The target is a cyclic nucleotide-binding domain-containing protein from Alphaproteobacteria.

Target sequence: MADILDYCEGLKTVTFKSGAVILPEGEQLGRLYILISGDVEIIRERMQVTHVDEPGSFFGEMSVLLDMPHTATVKALSDVTAYEIPDALTFLEAQPEFSLHIATILARRLYYTTSYLVDLQQQAAGRRQDLDLVDEILANLARDNGATRRR

Starting minibinder sequence: SYEKLFRKLQKFVRKFFKKHGIPQYYLEALIDLLLNFDFSPEDEIRHLLRFAIFGIRMYYKENGNDDADEVIKEFFDELRELLKQ

Co-folded model of the target and the binder:
């Protein structure tokens, strides 16, 4: 199975210093970035949502594909190297194999998100094995952080 | 802090998937969940771990393999070890 990075050879690379904003929330730059290396933070409405460090991760696709402002700020947490596609819609229209790969990833993410929510709903209704184990681990972590001597 | 713990656990989950040959795209939907819902920091960690277990089960289901319970046991064993510091 081809990695998205296999389709990026020859594209322009850019670097961002730690702390730099790659995609500011509320702007619409029309750009797509594909991570080569470094640690990236995704922030929505002043709240950290997640960290991303997997090479081949891409950012800005929702703004480009849906013709809307960036829904979150993408920020470098370390020095970051990425491929930059400045007129991303034109690129996606001209590169069907790359675009199909993006579409496949997005379809898979939707499928897993909806399947996860269904699974949570079903487990809450009758079966709670995995939820119970996670909750037990988190509860034990909170107790252990209490620094209580053991016999 | 929950932020430091989330990063530590996210790295653990990613390494665990890589070790077992489970593609990272089973985890990528977590970003979508976190972007579309306002969770507390504790609940973000809870969903990270729940999503990881769900992803393991989905991977083995999609590949016709009944080893998911053994891998999930290993996940919890390694998670407990990680949290002992």
């Amino acid at each position: 199975m081809a990695d998205i990075l296999d389709y990026c050879e020859g594209l322009k690379t850019v670097t961002f210093k730690s702390g730099a904003v790659i995609l500011p929330e509320g702007e619409q730059l029309g750009r797509l970035y594909i991570l080569i290396s470094g640690d990236v933070e995704i922030i929505r409405e002043r709240m950290q949502v997640t960290h991303v460090d997997e090479p081949g991760s891409f950012f800005g696709e929702m703004s480009v594909l849906l013709d809307m402002p960036h829904t979150a700020t993408v920020k470098a947490l370390s020095d970051v190297t990425a491929y930059e596609i400045p007129d991303a819609l034109t690129f996606l229209e001209a590169q069907p194999e790359f675009s199909l790969h993006i579409a496949t990833i997005l379809a898979r993410r939707l499928y897993y998100t909806t399947s996860y929510l269904v699974d949570l709903q079903q487990q809450a209704a009758g079966r709670r094995q995995d939820l119970d184990l996670v909750d037990e681990i988190l509860a034990n972590l909170a107790r252990d952080n209490g620094a209580t001597r053991r016999r | 802090s929950y932020e430091k713990l989330f990063r530590k656990l996210q790295k653990f989950v990613r390494k665990f998937f890589k070790k077992h040959g489970i593609p990272q795209y089973y985890l990528e939907a977590l970003i979508d969940l976190l972007l579309n819902f306002d969770f507390s920091p504790e609940d973000e960690i809870r969903h990270l771990l729940r999503f990881a277990i769900f992803g393991i089960r989905m991977y083995y289901k999609e590949n016709g393999n009944d080893d998911a319970d053994e891998v999930i046991k290993e996940f919890f064993d390694e998670l407990r070890e990680l949290l002992k510091q």

All structures and changes in binding described here are predictions, and none has been measured.

The first candidate is R14H+R50Y. In the binder's first helix, R14 only grazes target H51 and D53. In its third, R50 lies against target Y116, L131 and V134 and forms a salt bridge with D135. The pair is predicted to bind more tightly and becomes the parent sequence, on which further mutations are made. H14 settles against target H51, while Y50 keeps the arginine's neighbors, adds L120 and hydrogen-bonds to D135. Tyrosine plausibly suits a largely nonpolar patch with an acidic edge, though either mutation could be responsible.

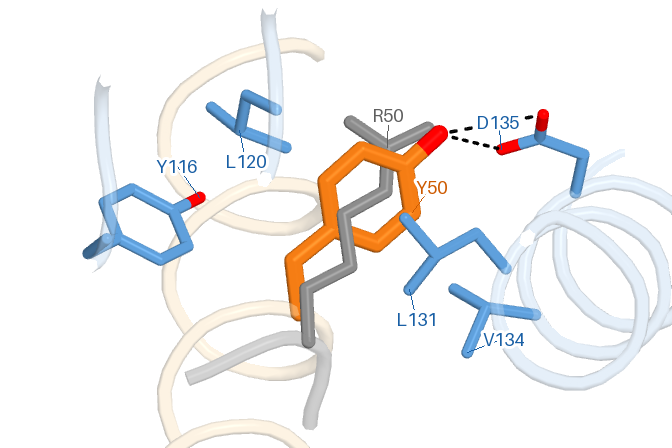
R50Y, with the old side chain in gray, the new one in orange, and target Y116, L120, L131, V134 and D135 in blue. Each close-up shows one of several predicted models, with close polar atoms joined by dashes; a bond that most other predictions lack is treated as absent in the text.

In F6I+R7M+L33M, the residues replaced are F6, which rests on target M47 and Q48; R7, which pairs with target E41; and L33, which touches target Y116 from the second helix. Predicted binding is reduced. M33 still meets Y116 and M7 lies against Q48, but I6 finds no lasting partner. Losing the aromatic packing, the salt bridge or both probably accounts for the decline.

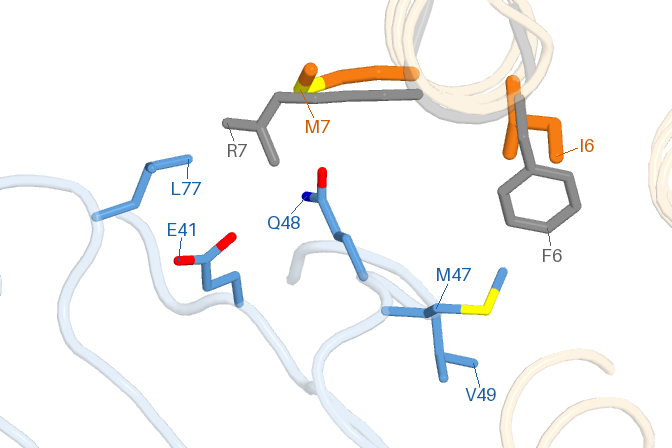
R7M and F6I with target E41, M47, Q48 and V49.

Next is Q10N+Y25E+I31A. Binder Q10 touches target Q48 and T50 and hydrogen-bonds to the V49 backbone, Y25 leans on target R108 and Y112, and I31 meets target I42, V49 and T50. This candidate comes out ahead in the prediction and is the new parent sequence. N10 hydrogen-bonds to Q48, E25 adds contact with R109 and a salt bridge to R108, and A31 retains only T50. Binder Q24 also reaches target V52 and the D53 backbone. Smaller side chains may let the binder sit better along the target's strands, but no mutation can be credited alone.

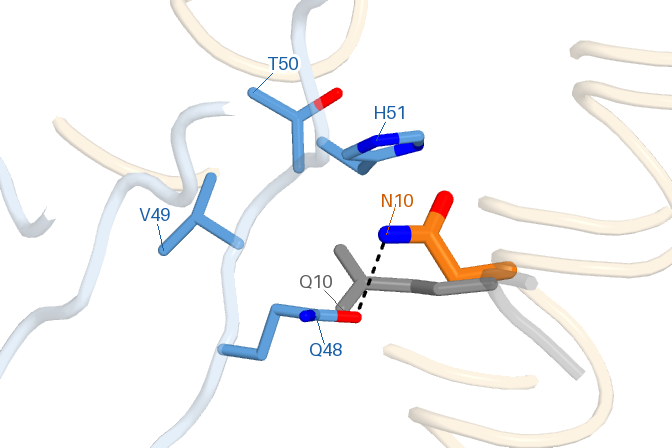
Q10N beside target Q48, V49, T50 and H51.

E25K reverses the charge of that glutamate, which touches target R109 and Y112 and pairs with R108. The mutation is predicted to be neutral, and the parent sequence keeps E25. K25 sits near the like-charged R108, but binder E28 switches its salt bridge from target R109 to R108. This may compensate, and it suggests that the bridge from position 25 is dispensable.

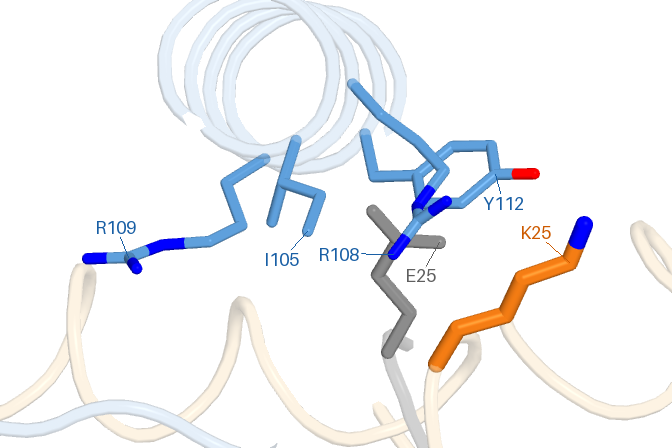
E25K with target I105, R108, R109 and Y112.

L35I alters a second-helix leucine that contacts target R44 and V49 and hydrogen-bonds to R44 through its own backbone. Predicted binding is essentially unchanged, so L35 stays. Isoleucine keeps the backbone bond and nestles against target V49 and A72, apparently serving about as well with the same nonpolar bulk.

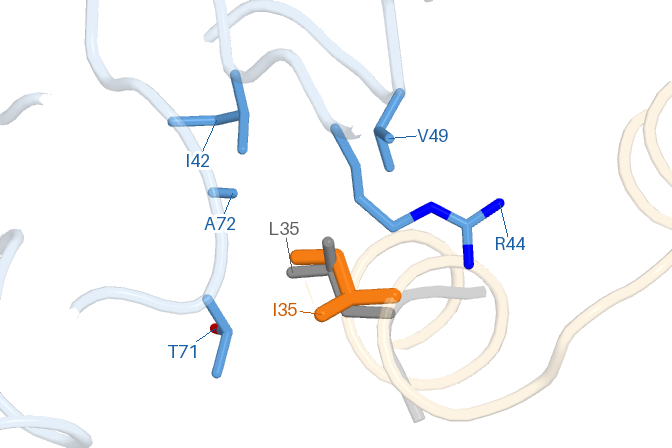
L35I among target I42, R44, V49 and A72.

E25K+D38L+F54M combines the charge reversal beside target R108 with mutations at D38, a loop residue with no stable target contact, and F54, whose ring lies across target S115, Y116 and D119. The combination is computed to be strongly unfavorable. M54 touches target Y116, D119 and L131 but leaves S115, K25 makes no salt bridge, and L38 remains unengaged. Binder N10 and Q24 also lose hydrogen bonds. Since E25K was neutral alone, removal of the ring is the leading suspect.

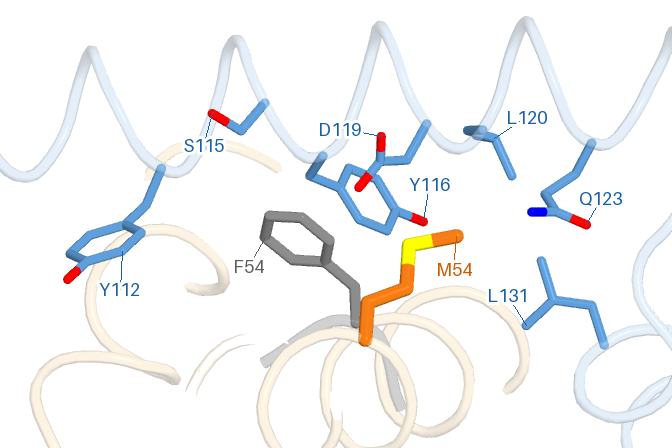
F54M with target S115, Y116, D119 and L131.

The candidate L33V+E42M+F54P changes L33, now against target T113, Y116 and L117; E42, which has no steady partner; and F54, on target S115, Y116 and D119. It falls far behind the parent sequence in the prediction. M42 reaches target L138, but V33 merely brushes T113, and P54 gives up S115. Proline lacks the backbone NH that a helix uses for hydrogen bonding, so distortion of the third helix may compound the lost packing.

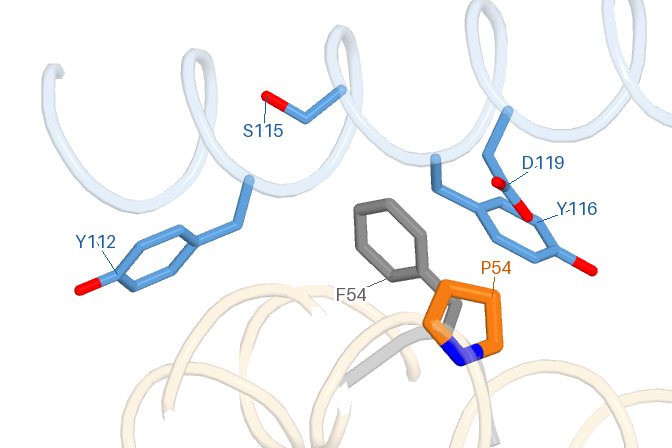
F54P facing target Y112, S115, Y116 and D119.

A29Q replaces a second-helix alanine that sits against target R109 and Y112, its backbone hydrogen-bonded to T113. This single mutation is predicted to be highly deleterious. Q29 still touches R109 and Y112, but the backbone bond disappears, as do contacts from binder E3 and Q24. There is probably too little room for glutamine, which would shift the binder and disturb distant parts of the interface.

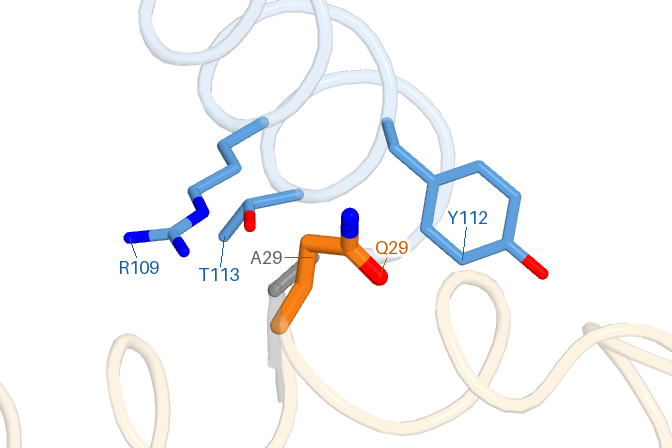
A29Q with target R109, Y112 and T113.

E42V mutates a glutamate near the start of the third helix that makes no persistent contact with the target. The candidate comes out about level in the prediction and is not kept. Valine finds no partner either, and although a few contacts shift elsewhere, the position appears to contribute little.

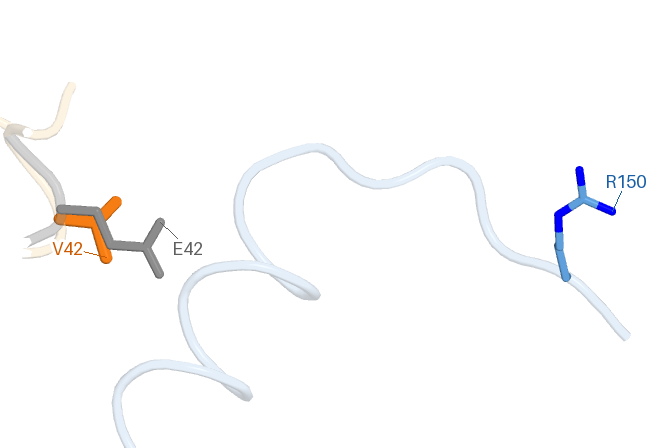
E42V shown with target R150.

In A31P+R46Y, binder A31 starts against target T50, while binder R46 pairs with target D135 and touches L138. The candidate is predicted to bind more weakly. P31 adds target I42, and Y46 lies on L131, V134 and L138, but the salt bridge is gone, along with hydrogen bonds from binder N10 and Q24. The extra packing seemingly cannot pay for a lost charge pair, a proline within a helix, or both.

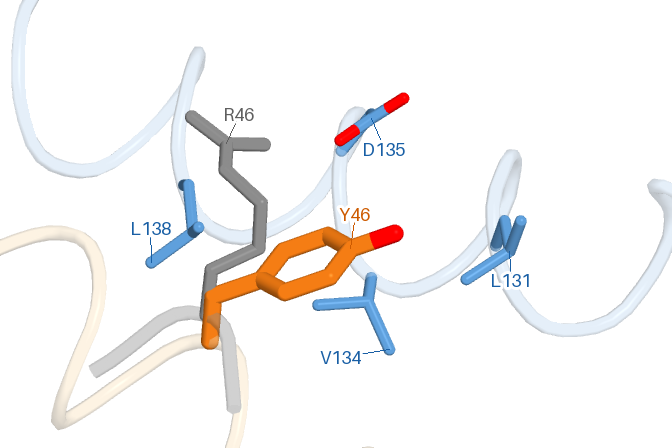
R46Y with target L131, V134, D135 and L138.

Y26V+F54T+M58H changes residues facing one target helix: Y26 touches its Y112, F54 its S115, Y116 and D119, and M58 its Y111 and Y112. The set is computed to be unfavorable. V26 keeps Y112, T54 trades S115 for L131, and H58 leaves Y111 while gaining S115 and a hydrogen bond to D119. Smaller or more polar residues likely cover these tyrosines less well, though their separate effects are unknown.

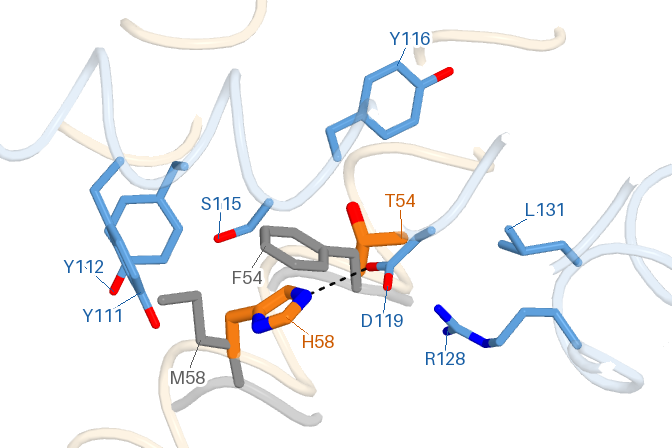
F54T and M58H with target Y111, Y112, S115, Y116 and D119.

F51L exchanges a third-helix phenylalanine that contacts target Y112 and Y116. Predicted binding is reduced. Leucine retains only Y116, and binder Q24 loses its hold on target V52 and D53. Nonpolar character alone seems insufficient here, perhaps because it takes the ring's breadth to span both tyrosines.

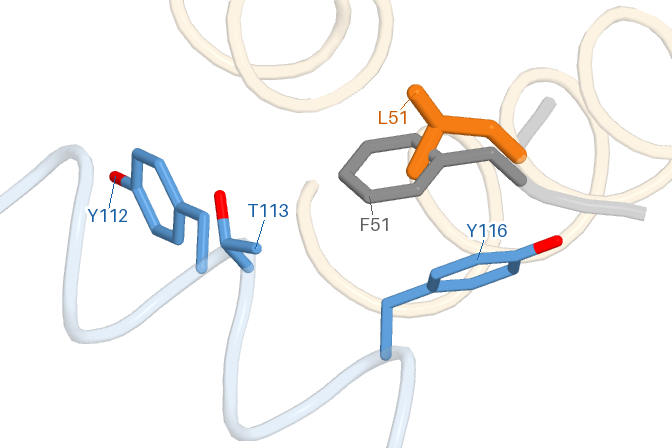
F51L beside target Y112, T113 and Y116.

L48F changes a leucine in the same helix that has no regular contact with the target. The mutation is predicted to be beneficial and joins the parent sequence. F48 only skims target V49, so direct contact hardly explains the gain. Elsewhere, binder Y2 gains target M47 and N10 bonds to the Q48 backbone, while binder F6 and F37 lose contacts. The larger side chain may act indirectly by adjusting how the binder's helices sit.

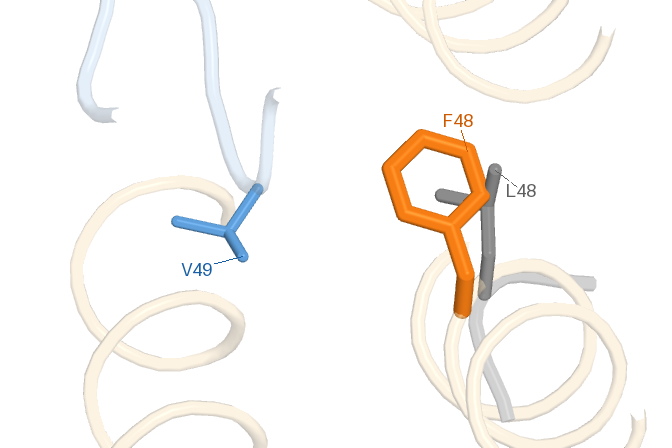
L48F and target V49.

With K18H+M58Q, the binder exchanges a first-helix lysine paired with target D53 and the methionine resting on target Y111 and Y112. The pair comes out behind the new parent sequence in the prediction. H18 has no stable partner, and Q58 scarcely reaches Y111. Both the missing salt bridge and the diminished nonpolar contact could contribute.

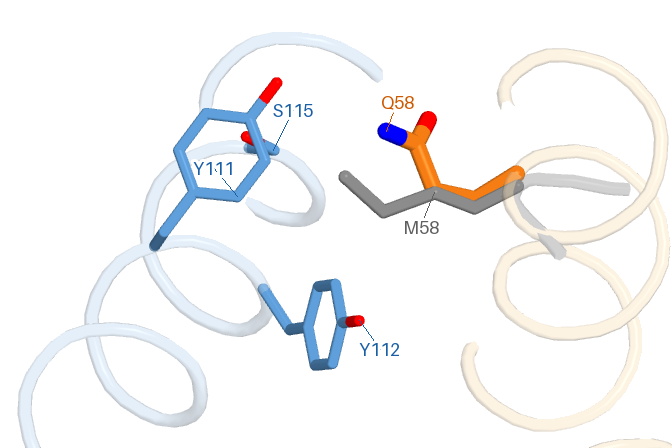
M58Q with target Y111, Y112 and S115.

K18H alone isolates the mutation of the lysine that bridges to target D53. It is predicted to be deleterious. H18 again makes no steady contact, and hydrogen bonds from binder Q24 to target D53 and from the binder L27 backbone to target T50 are lost. Histidine, shorter and mostly uncharged, is probably a poor partner for this aspartate. Whether M58Q carries a cost of its own remains open.

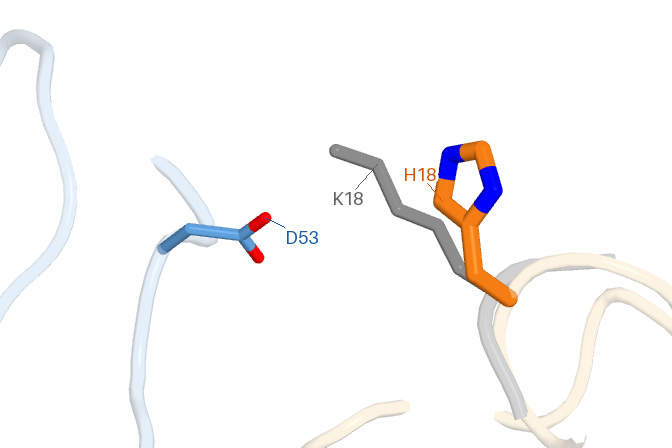
K18H and target D53.

F54I+L83V replaces the ring on target S115, Y116 and D119, together with a fourth-helix leucine touching target L141. The candidate is predicted to bind far more weakly. I54 exchanges S115 for L120, while V83 keeps L141 and adds I137. Binder Q24 and L27 lose hydrogen bonds across the interface. Every replacement of F54 loses S115, which points to a need for the ring's flat shape, although none is tested alone.

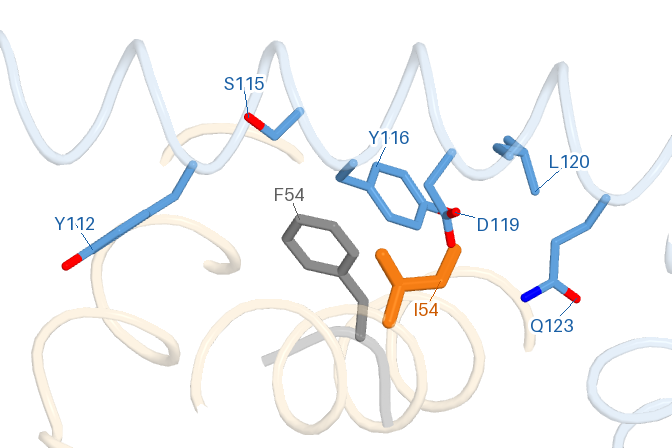
F54I with target S115, Y116, D119 and L120.

Q24Y+E28A+D32E runs along the second helix. Binder Q24 touches target V52 and hydrogen-bonds with D53 and E54, E28 bonds to target S57, and both E28 and D32 form salt bridges with target R109. The change is computed to be unfavorable. Y24 lies against V52 and E54 without the hydrogen bonds, A28 keeps only packing against R109, and E32 makes just glancing contact with it. Loss of this polar network is the likely cause, and keeping the charge at position 32 does not preserve its salt bridge in this setting.

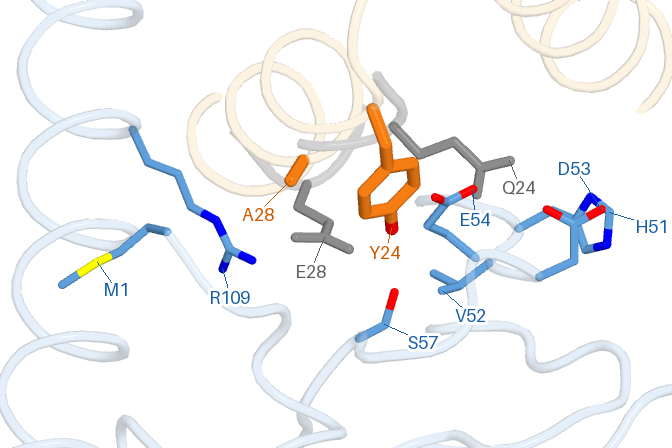
Q24Y and E28A with target V52, D53, E54, S57 and R109.

The best design overall carries Q10N+R14H+Y25E+I31A+L48F+R50Y. It is predicted to bind far more tightly than the starting design, and its interface is modelled with confidence.

Final sequence: SYEKLFRKLNKFVHKFFKKHGIPQEYLEALADLLLNFDFSPEDEIRHFLYFAIFGIRMYYKENGNDDADEVIKEFFDELRELLKQ

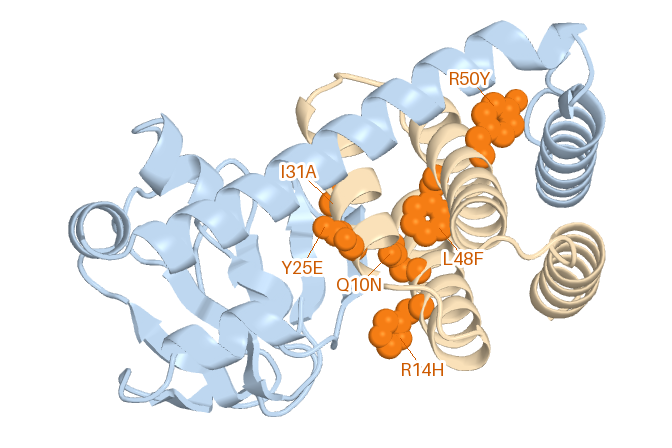
The whole final complex, with the target in pale blue, the binder in pale orange, and side chains that differ from the start as orange spheres.

The predictions favor a binder that covers the target's helical surface around Y112 and Y116 with aromatic side chains. The evidence is direct for binder F51 and comes from combined mutations for Y50 and F54. Nearby, position 29 does better as a small alanine than as glutamine, and phenylalanine is preferred to leucine at 48 despite little direct contact. Nonpolar binder residues L49, F76, L79 and L83 extend the interface over the target's stretch from L133 to L141.

Around this packing, the predictions favor well-placed polar partners: K18 for target D53 and, less certainly, Q24 for the target's D53 and E54 loop, E28 and D32 for target R109, R7 for target E41, and binder R46 for target D135. Positions 25, 35 and 42 tolerate the single mutations tried. The changes to avoid are added bulk at 29, loss of the ring at 51 or the lysine at 18, and probably also loss of the ring at 54, prolines within the helices, and trading salt bridges for extra packing.